A minibinder against anthranilate synthase component 2

The binder covered a patch of helices, loops and strands on anthranilate synthase component 2 from Bacillota, where hydrophobic side chains lay among lysines and arginines. All structures and binding effects described here were inferred by computation, and none was observed experimentally.

Target sequence: MIIIIDNYDSFTYNLYQYIGEINPEVAVYRNDAISLEELKKMDISHIIISPGPGFPKEAGISLEVIKELGRKIPILGICLGHQAIGEVFGGRVVHGQEMVHGKTSMIQHNGKNIFAEVATPVKATRYHSLVVEKESVPQVLRITAEGPEGEIMGLQHRKYPIFGVQFHPESIATEEGKKILQNFLKIEGGEKA

Starting binder, 63 residues: NEEEIAEFNRLAVKYVEEPGPGDIDPADLDRLEELARAYADDERMGLLADIVLVDVEEARAAQ

Predicted structure:
Amino acid sequence: MIIIIDNYDSFTYNLYQYIGEINPEVAVYRNDAISLEELKKMDISHIIISPGPGFPKEAGISLEVIKELGRKIPILGICLGHQAIGEVFGGRVVHGQEMVHGKTSMIQHNGKNIFAEVATPVKATRYHSLVVEKESVPQVLRITAEGPEGEIMGLQHRKYPIFGVQFHPESIATEEGKKILQNFLKIEGGEKA
Amino acid sequence: NEEEIAEFNRLAVKYVEEPGPGDIDPADLDRLEELARAYADDERMGLLADIVLVDVEEARAAQ
Repeated sequence: MIIIIDNYDSFTYNLYQYIGEINPEVAVYRNDAISLEELKKMDISHIIISPGPGFPKEAGISLEVIKELGRKIPILGICLGHQAIGEVFGGRVVHGQEMVHGKTSMIQHNGKNIFAEVATPVKATRYHSLVVEKESVPQVLRITAEGPEGEIMGLQHRKYPIFGVQFHPESIATEEGKKILQNFLKIEGGEKA
Repeated sequence: NEEEIAEFNRLAVKYVEEPGPGDIDPADLDRLEELARAYADDERMGLLADIVLVDVEEARAAQ
């Protein structure tokens, strides 16, 4: 079963629909409506941490899910969820130089894992005021995507199946966004160096 | 302090990038555990420290 942790995002329904078109075994829980103990009892194949408002420390169970489950269960963090991944591993989440409000950017990426067979550059929707501070990116994370000015747009743990994107693959304006989600859902937990 | 945080990050990367758990110097595991316990309650580094402690336990059990 695929689990979406909803951080009270206005567009979680779009994310749910895109995932459901790929695999109908998907459930949505708000970040304060399920415990880690309950999640540990489920047969979970993938976890997606949604966008949302505010800082990662205010996003309910999201940090704890990454910390406790990300070693074995594939996790994709989108926008706020990406920032939560940065924070769990010792990065700082700060205000960016400008608020990005529904603009698209051309994103350069590494063409691997969630980006397999995705064009580079690829056009993606950005909607954020917060970023992972580049100078504080923990060494256990690899930068996998960058915007036109070198701003971080994607992160991946070097060992665990934990992936983050700052942009919105669930947006209709993100080219190949569904492909990125499909690629994530092909990643299996618990292995591979 | 910043020097310890830099050492902690360097050892954490070394652990995750080694080919296997048997290749990790026991002294590095001891130091990594020491740093993780020192930072377990740190507002910034505490979550990583918790993850690292689990990693160290698994590495020791695999040896």

At the start, the binder's first helix lay against target Gln139, Val140 and His157 to Lys159. Its third helix covered target Val88 and Phe89 and presented acidic side chains to Lys67 and Arg71.

Variant 1. The edit was aspartate 50 to glutamate, in the binder's third helix, where Asp50 rested against target Lys67 and formed a salt bridge with it. Relative to the starting design, the variant was predicted to be an equivalent binder. Glu50 kept both interactions but came near the like charge of target Glu68, while binder Glu43 gained a salt bridge to target Lys57. The extra length seemed to offer no net benefit, and Asp50 stayed.

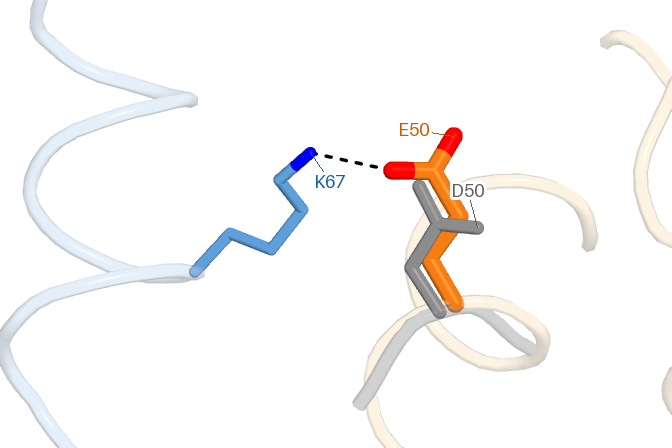
Aspartate 50 to glutamate beside target Lys67, with the old side chain in gray, the new one in orange and the target in blue. Dashes in these pictures mark polar contacts in a single prediction; the discussion ignores those that don't recur across predictions.

Variant 2. Binder leucine 47 to methionine changed a third-helix residue that packed against target Lys67 and Val88. The predicted change in binding was a large increase. Met47 kept those neighbors and also reached target Leu63 and Glu87. Its longer, unbranched side chain probably followed this surface more closely than leucine could. The edit was carried forward.

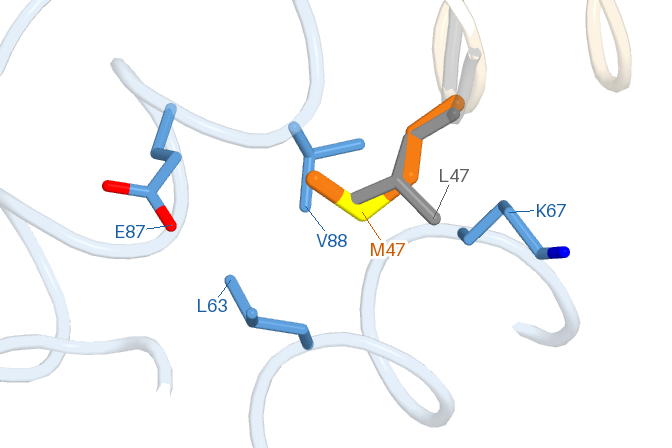
Leucine 47 to methionine among target Leu63, Lys67, Glu87 and Val88.

Variant 3. Binder alanine 6 to glutamine fell in the first helix, at a position with no persistent target contact. Carrying it, the binder was essentially unchanged in predicted binding from the best design so far. Gln6 found no lasting partner either, as would be expected away from the interface. Ala6 was retained.

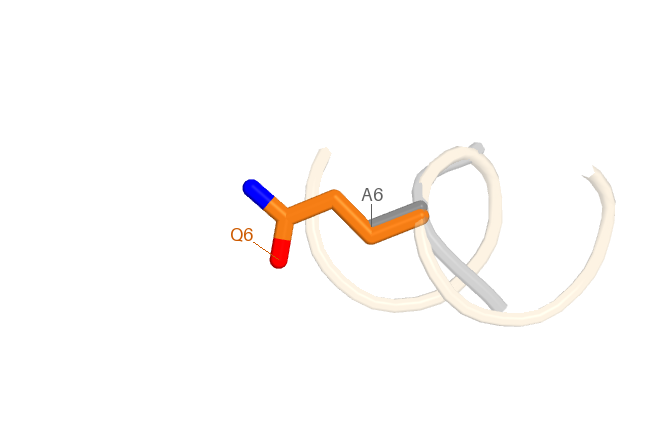
Alanine 6 to glutamine, with no target residue near enough to be drawn.

Variant 4. Binder aspartate 55 to phenylalanine replaced a third-helix residue that formed a salt bridge with target Arg71 and a hydrogen bond with Tyr160. The variant was expected to attach far less firmly than the best design so far. It could not be placed on the target with confidence, so its contacts were unknown. A phenyl ring can make neither of the carboxylate's bonds, which suggested that they helped anchor the helix, although the ring's bulk could also have interfered. Asp55 stayed.

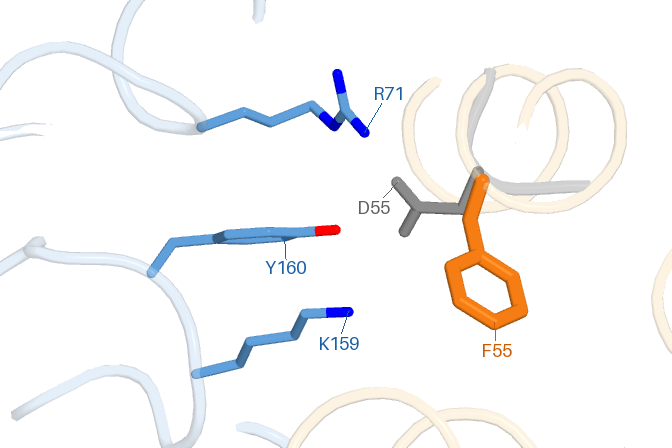
Aspartate 55 to phenylalanine, laid onto the earlier design's pose, with target Arg71, Lys159 and Tyr160.

Variant 5. The edit was valine 54 to lysine, in the binder's third helix, where the valine only grazed target Arg71. Against the best design so far, this variant likely won on binding. Lys54 formed a salt bridge with target Glu68 and lay along Arg71. Its length and positive tip apparently let it use an acidic partner that valine could not. The edit was kept.

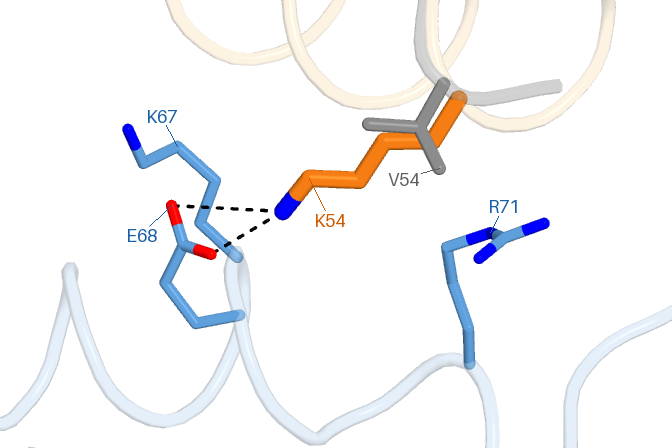
Valine 54 to lysine near target Lys67, Glu68 and Arg71.

Variant 6. Binder aspartate 50 to phenylalanine changed the residue that paired with target Lys67. The variant was modelled as about as good a binder as the best design so far. Phe50 lay against target Lys67 and Glu68 without the salt bridge. Binder Lys54 also lost its bridge to Glu68, and binder Arg44 stopped touching target Arg92. The ring's packing may have made up for these losses. Asp50 remained.

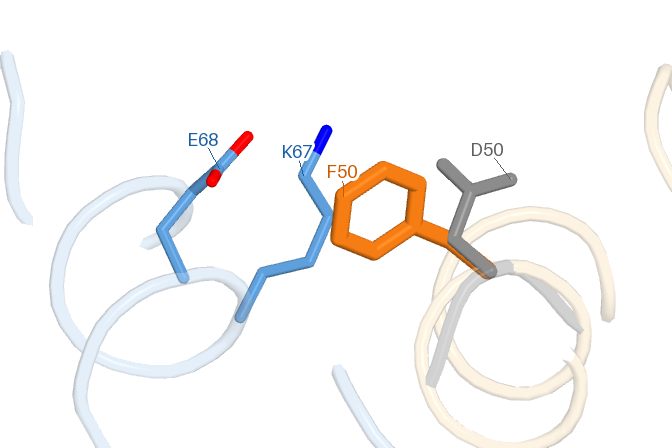
Aspartate 50 to phenylalanine beside target Lys67 and Glu68.

Variant 7. Binder methionine 45 to glutamine altered a third-helix residue that only brushed target Gly90. The computed effect was a large decrease in binding from the best design so far. No reliable bound arrangement emerged, and so faint an original contact did not explain the drop. The methionine may have supported the binder's own fold in a way that polar glutamine could not. Met45 was retained.

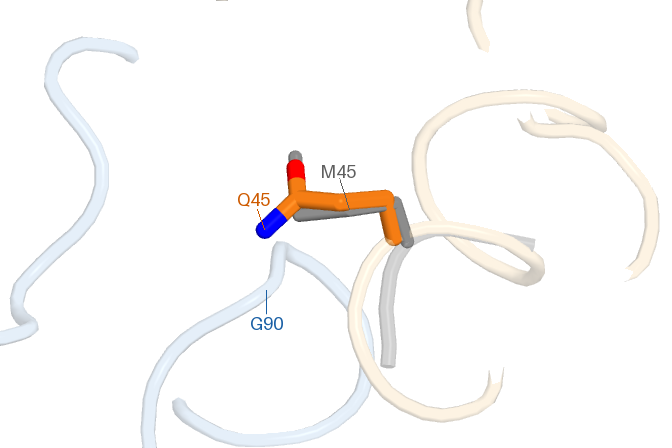
Methionine 45 to glutamine near target Gly90.

Variant 8. Binder valine 13 to glycine removed a first-helix side chain that rested on target Gln139 and Val140. Carrying this edit, the binder was improved in predicted binding over the best design so far. Gly13 hardly met either residue, but binder Asn9 gained contact with target Pro138 and a hydrogen bond to the Gln139 backbone, and binder Val16 reached Val140. Glycine usually destabilizes a helix, but here the lost bulk may have let the helix settle closer. The edit was carried forward.

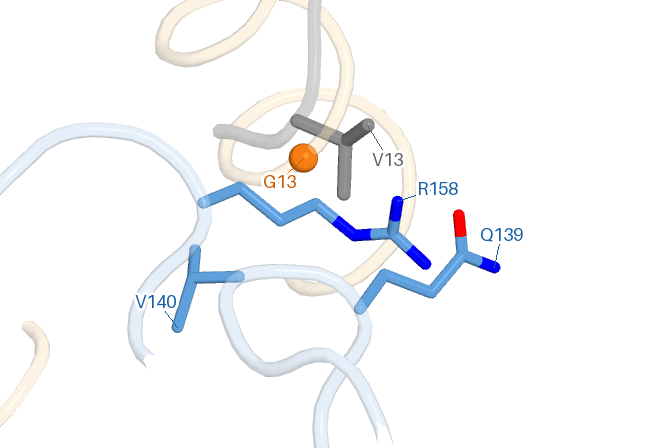
Valine 13 to glycine, with target Gln139, Val140 and Arg158.

Variant 9. The edit was asparagine 9 to leucine, in the binder's first helix. Asn9 touched target Pro138 and Gln139 and hydrogen-bonded to the latter's backbone. The variant was predicted to attach less firmly than the best design so far. Leu9 touched only Pro138, and binder Met45 took over from Arg44 in packing against target Gly90. Leucine's side chain cannot form hydrogen bonds, the likely reason for the loss. Asn9 stayed.

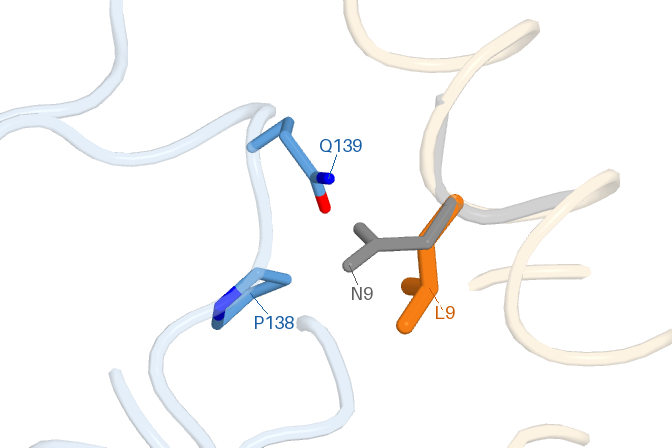
Asparagine 9 to leucine beside target Pro138 and Gln139.

Variant 10. Binder valine 16 to leucine enlarged a first-helix residue in contact with target Val140, His157, Arg158 and Lys159. Against the best design so far, it likely lost on binding by a wide margin. Leu16 kept only Val140 and Lys159, and binder Glu17 no longer packed against target Arg158. The larger side chain probably held the helix away from the surface. The edit was dropped.

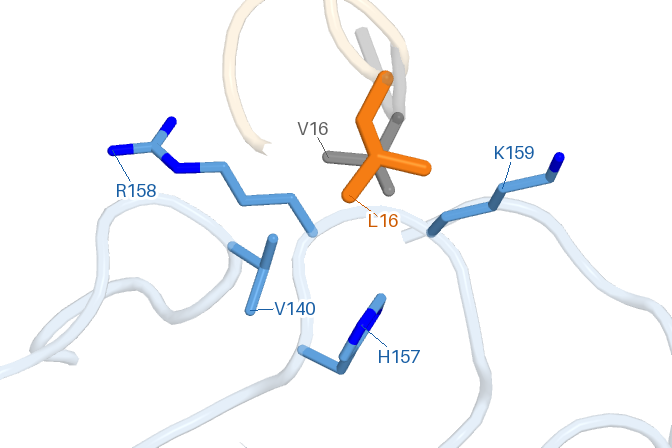
Valine 16 to leucine among target Val140, His157, Arg158 and Lys159.

Variant 11. Binder methionine 47 to leucine restored the starting residue where Met47 touched target Leu63, Lys67, Glu87 and Val88. Relative to the best design so far, this made a much poorer predicted binder. Leu47 reached all of these except Glu87, and binder Arg44 lost its packing against target Gly90. The result agreed with variant 2 and again suggested that methionine's reach and flexibility mattered. Met47 stayed.

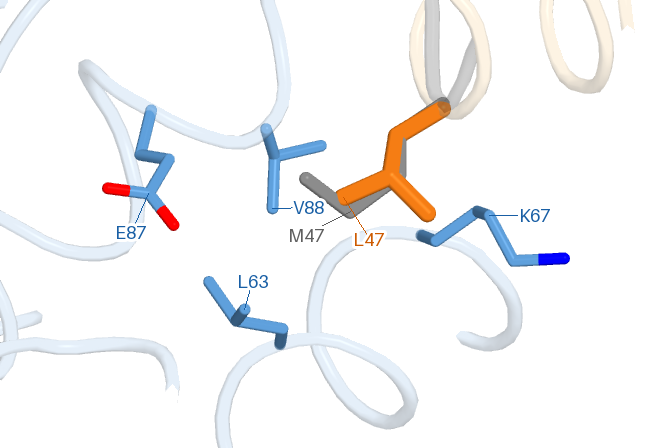
Methionine 47 to leucine, with target Leu63, Lys67, Glu87 and Val88.

Variant 12. Binder valine 16 to alanine shortened the side chain lying against target Val140 and His157 to Lys159. Predicted binding increased over the best design so far. Ala16 touched only Val140, but binder Tyr15 now rested on target Lys159, and binder Glu17 gained a salt bridge to Arg142. Together with variant 10, this suggested that space was tight here and that a small residue let its neighbors engage. The edit was kept.

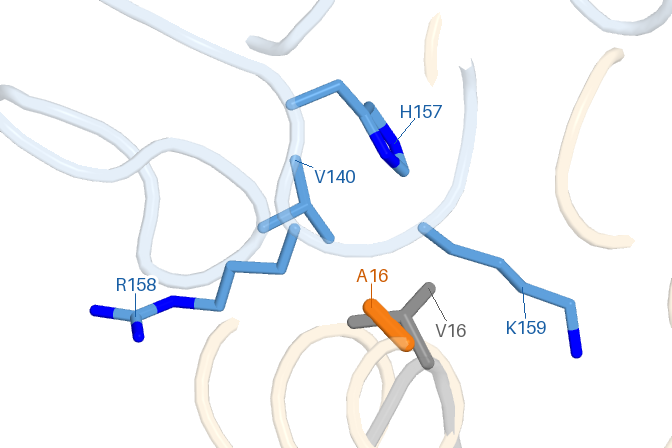
Valine 16 to alanine, with target Val140, His157, Arg158 and Lys159.

Variant 13. Binder aspartate 50 to glutamate was made in the updated design, where Asp50 still paired with target Lys67. Carrying it, the binder was about level with the best design so far in modelled binding. Glu50 kept the salt bridge and added packing against Lys67, but again approached target Glu68. Added contact and repulsion may have cancelled out. Asp50 remained.

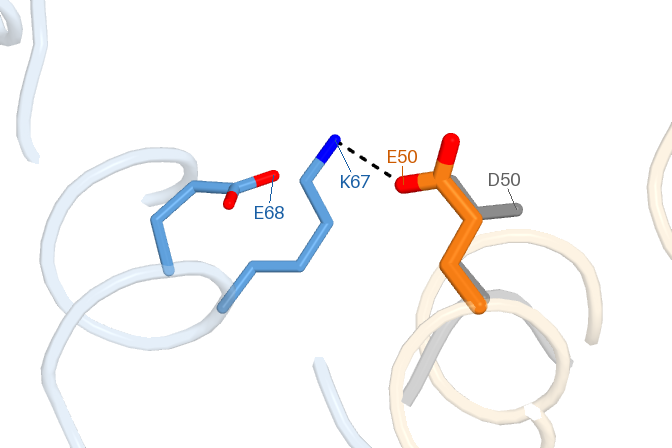
Aspartate 50 to glutamate near target Lys67 and Glu68.

Variant 14. Binder glutamate 58 to aspartate shortened a third-helix residue that formed a salt bridge with target Arg71. The variant was expected to attach about as firmly as the best design so far. Asp58 kept the bridge, so the flexible arginine apparently accommodated either length. Glu58 was retained.

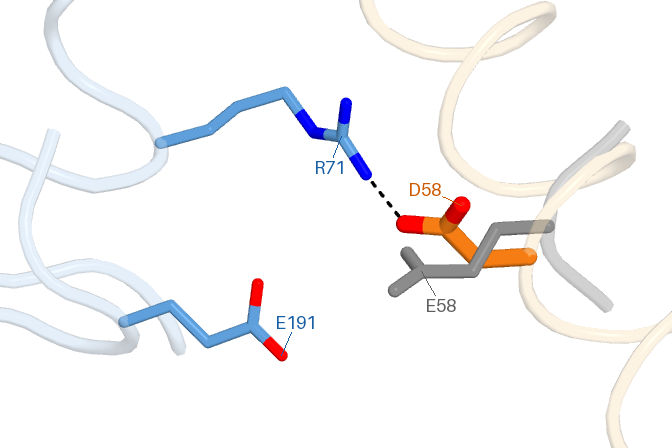
Glutamate 58 to aspartate, with target Arg71 and Glu191.

Variant 15. The edit was leucine 48 to tyrosine, in the binder's third helix. Leu48 packed against target Phe89 and Val140, and its backbone hydrogen-bonded to that of Val88. Against the best design so far, the variant likely lost heavily on binding. Tyr48 kept these contacts, and binder Ala16 and Asp50 gained packing against target Arg158 and Lys67, respectively. However, binder Asn9 lost its packing and hydrogen bond with target Gln139, and binder Tyr15 left Lys159. The bulky ring probably displaced the first helix. Leu48 stayed.

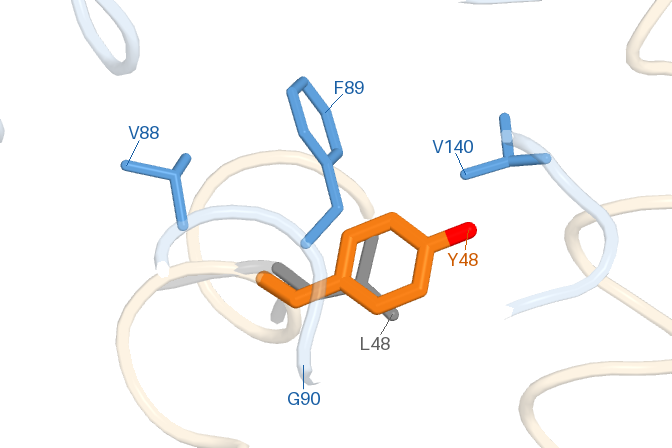
Leucine 48 to tyrosine among target Val88, Phe89, Gly90 and Val140.

The best design overall was variant 12, which combined valine 13 to glycine, valine 16 to alanine, leucine 47 to methionine and valine 54 to lysine. It was predicted to bind far better than the starting design, with a confidently modelled interface.

Final binder: NEEEIAEFNRLAGKYAEEPGPGDIDPADLDRLEELARAYADDERMGMLADIVLKDVEEARAAQ

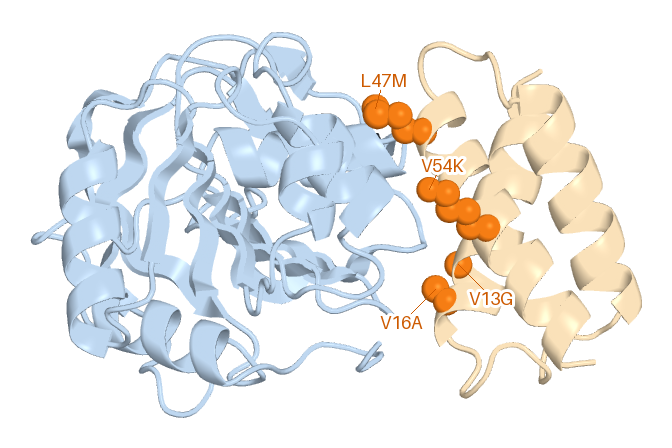
The final complex, with the target in pale blue, the binder in pale orange and the side chains that differ from the start as orange spheres.

On the binder's third helix, the predictions favored methionine at 47, spanning target Leu63, Lys67, Glu87 and Val88, and leucine at 48 against Phe89 and Val140. Binder Ile51 also covered Phe89 but was never varied. Around these residues, they favored aspartate at 55 for target Arg71 and Tyr160, and lysine at 54 near Glu68. Either acid served at 58, and position 50 tolerated either acid or phenylalanine.

On the first helix, the predictions favored small residues at 13 and 16, with binder Asn9 bonding to the target Gln139 backbone and binder Glu17 pairing with target Arg142 and Arg158. They argued against added bulk at 16 or 48, leucine at 9 or 47, phenylalanine at 55 and glutamine at 45.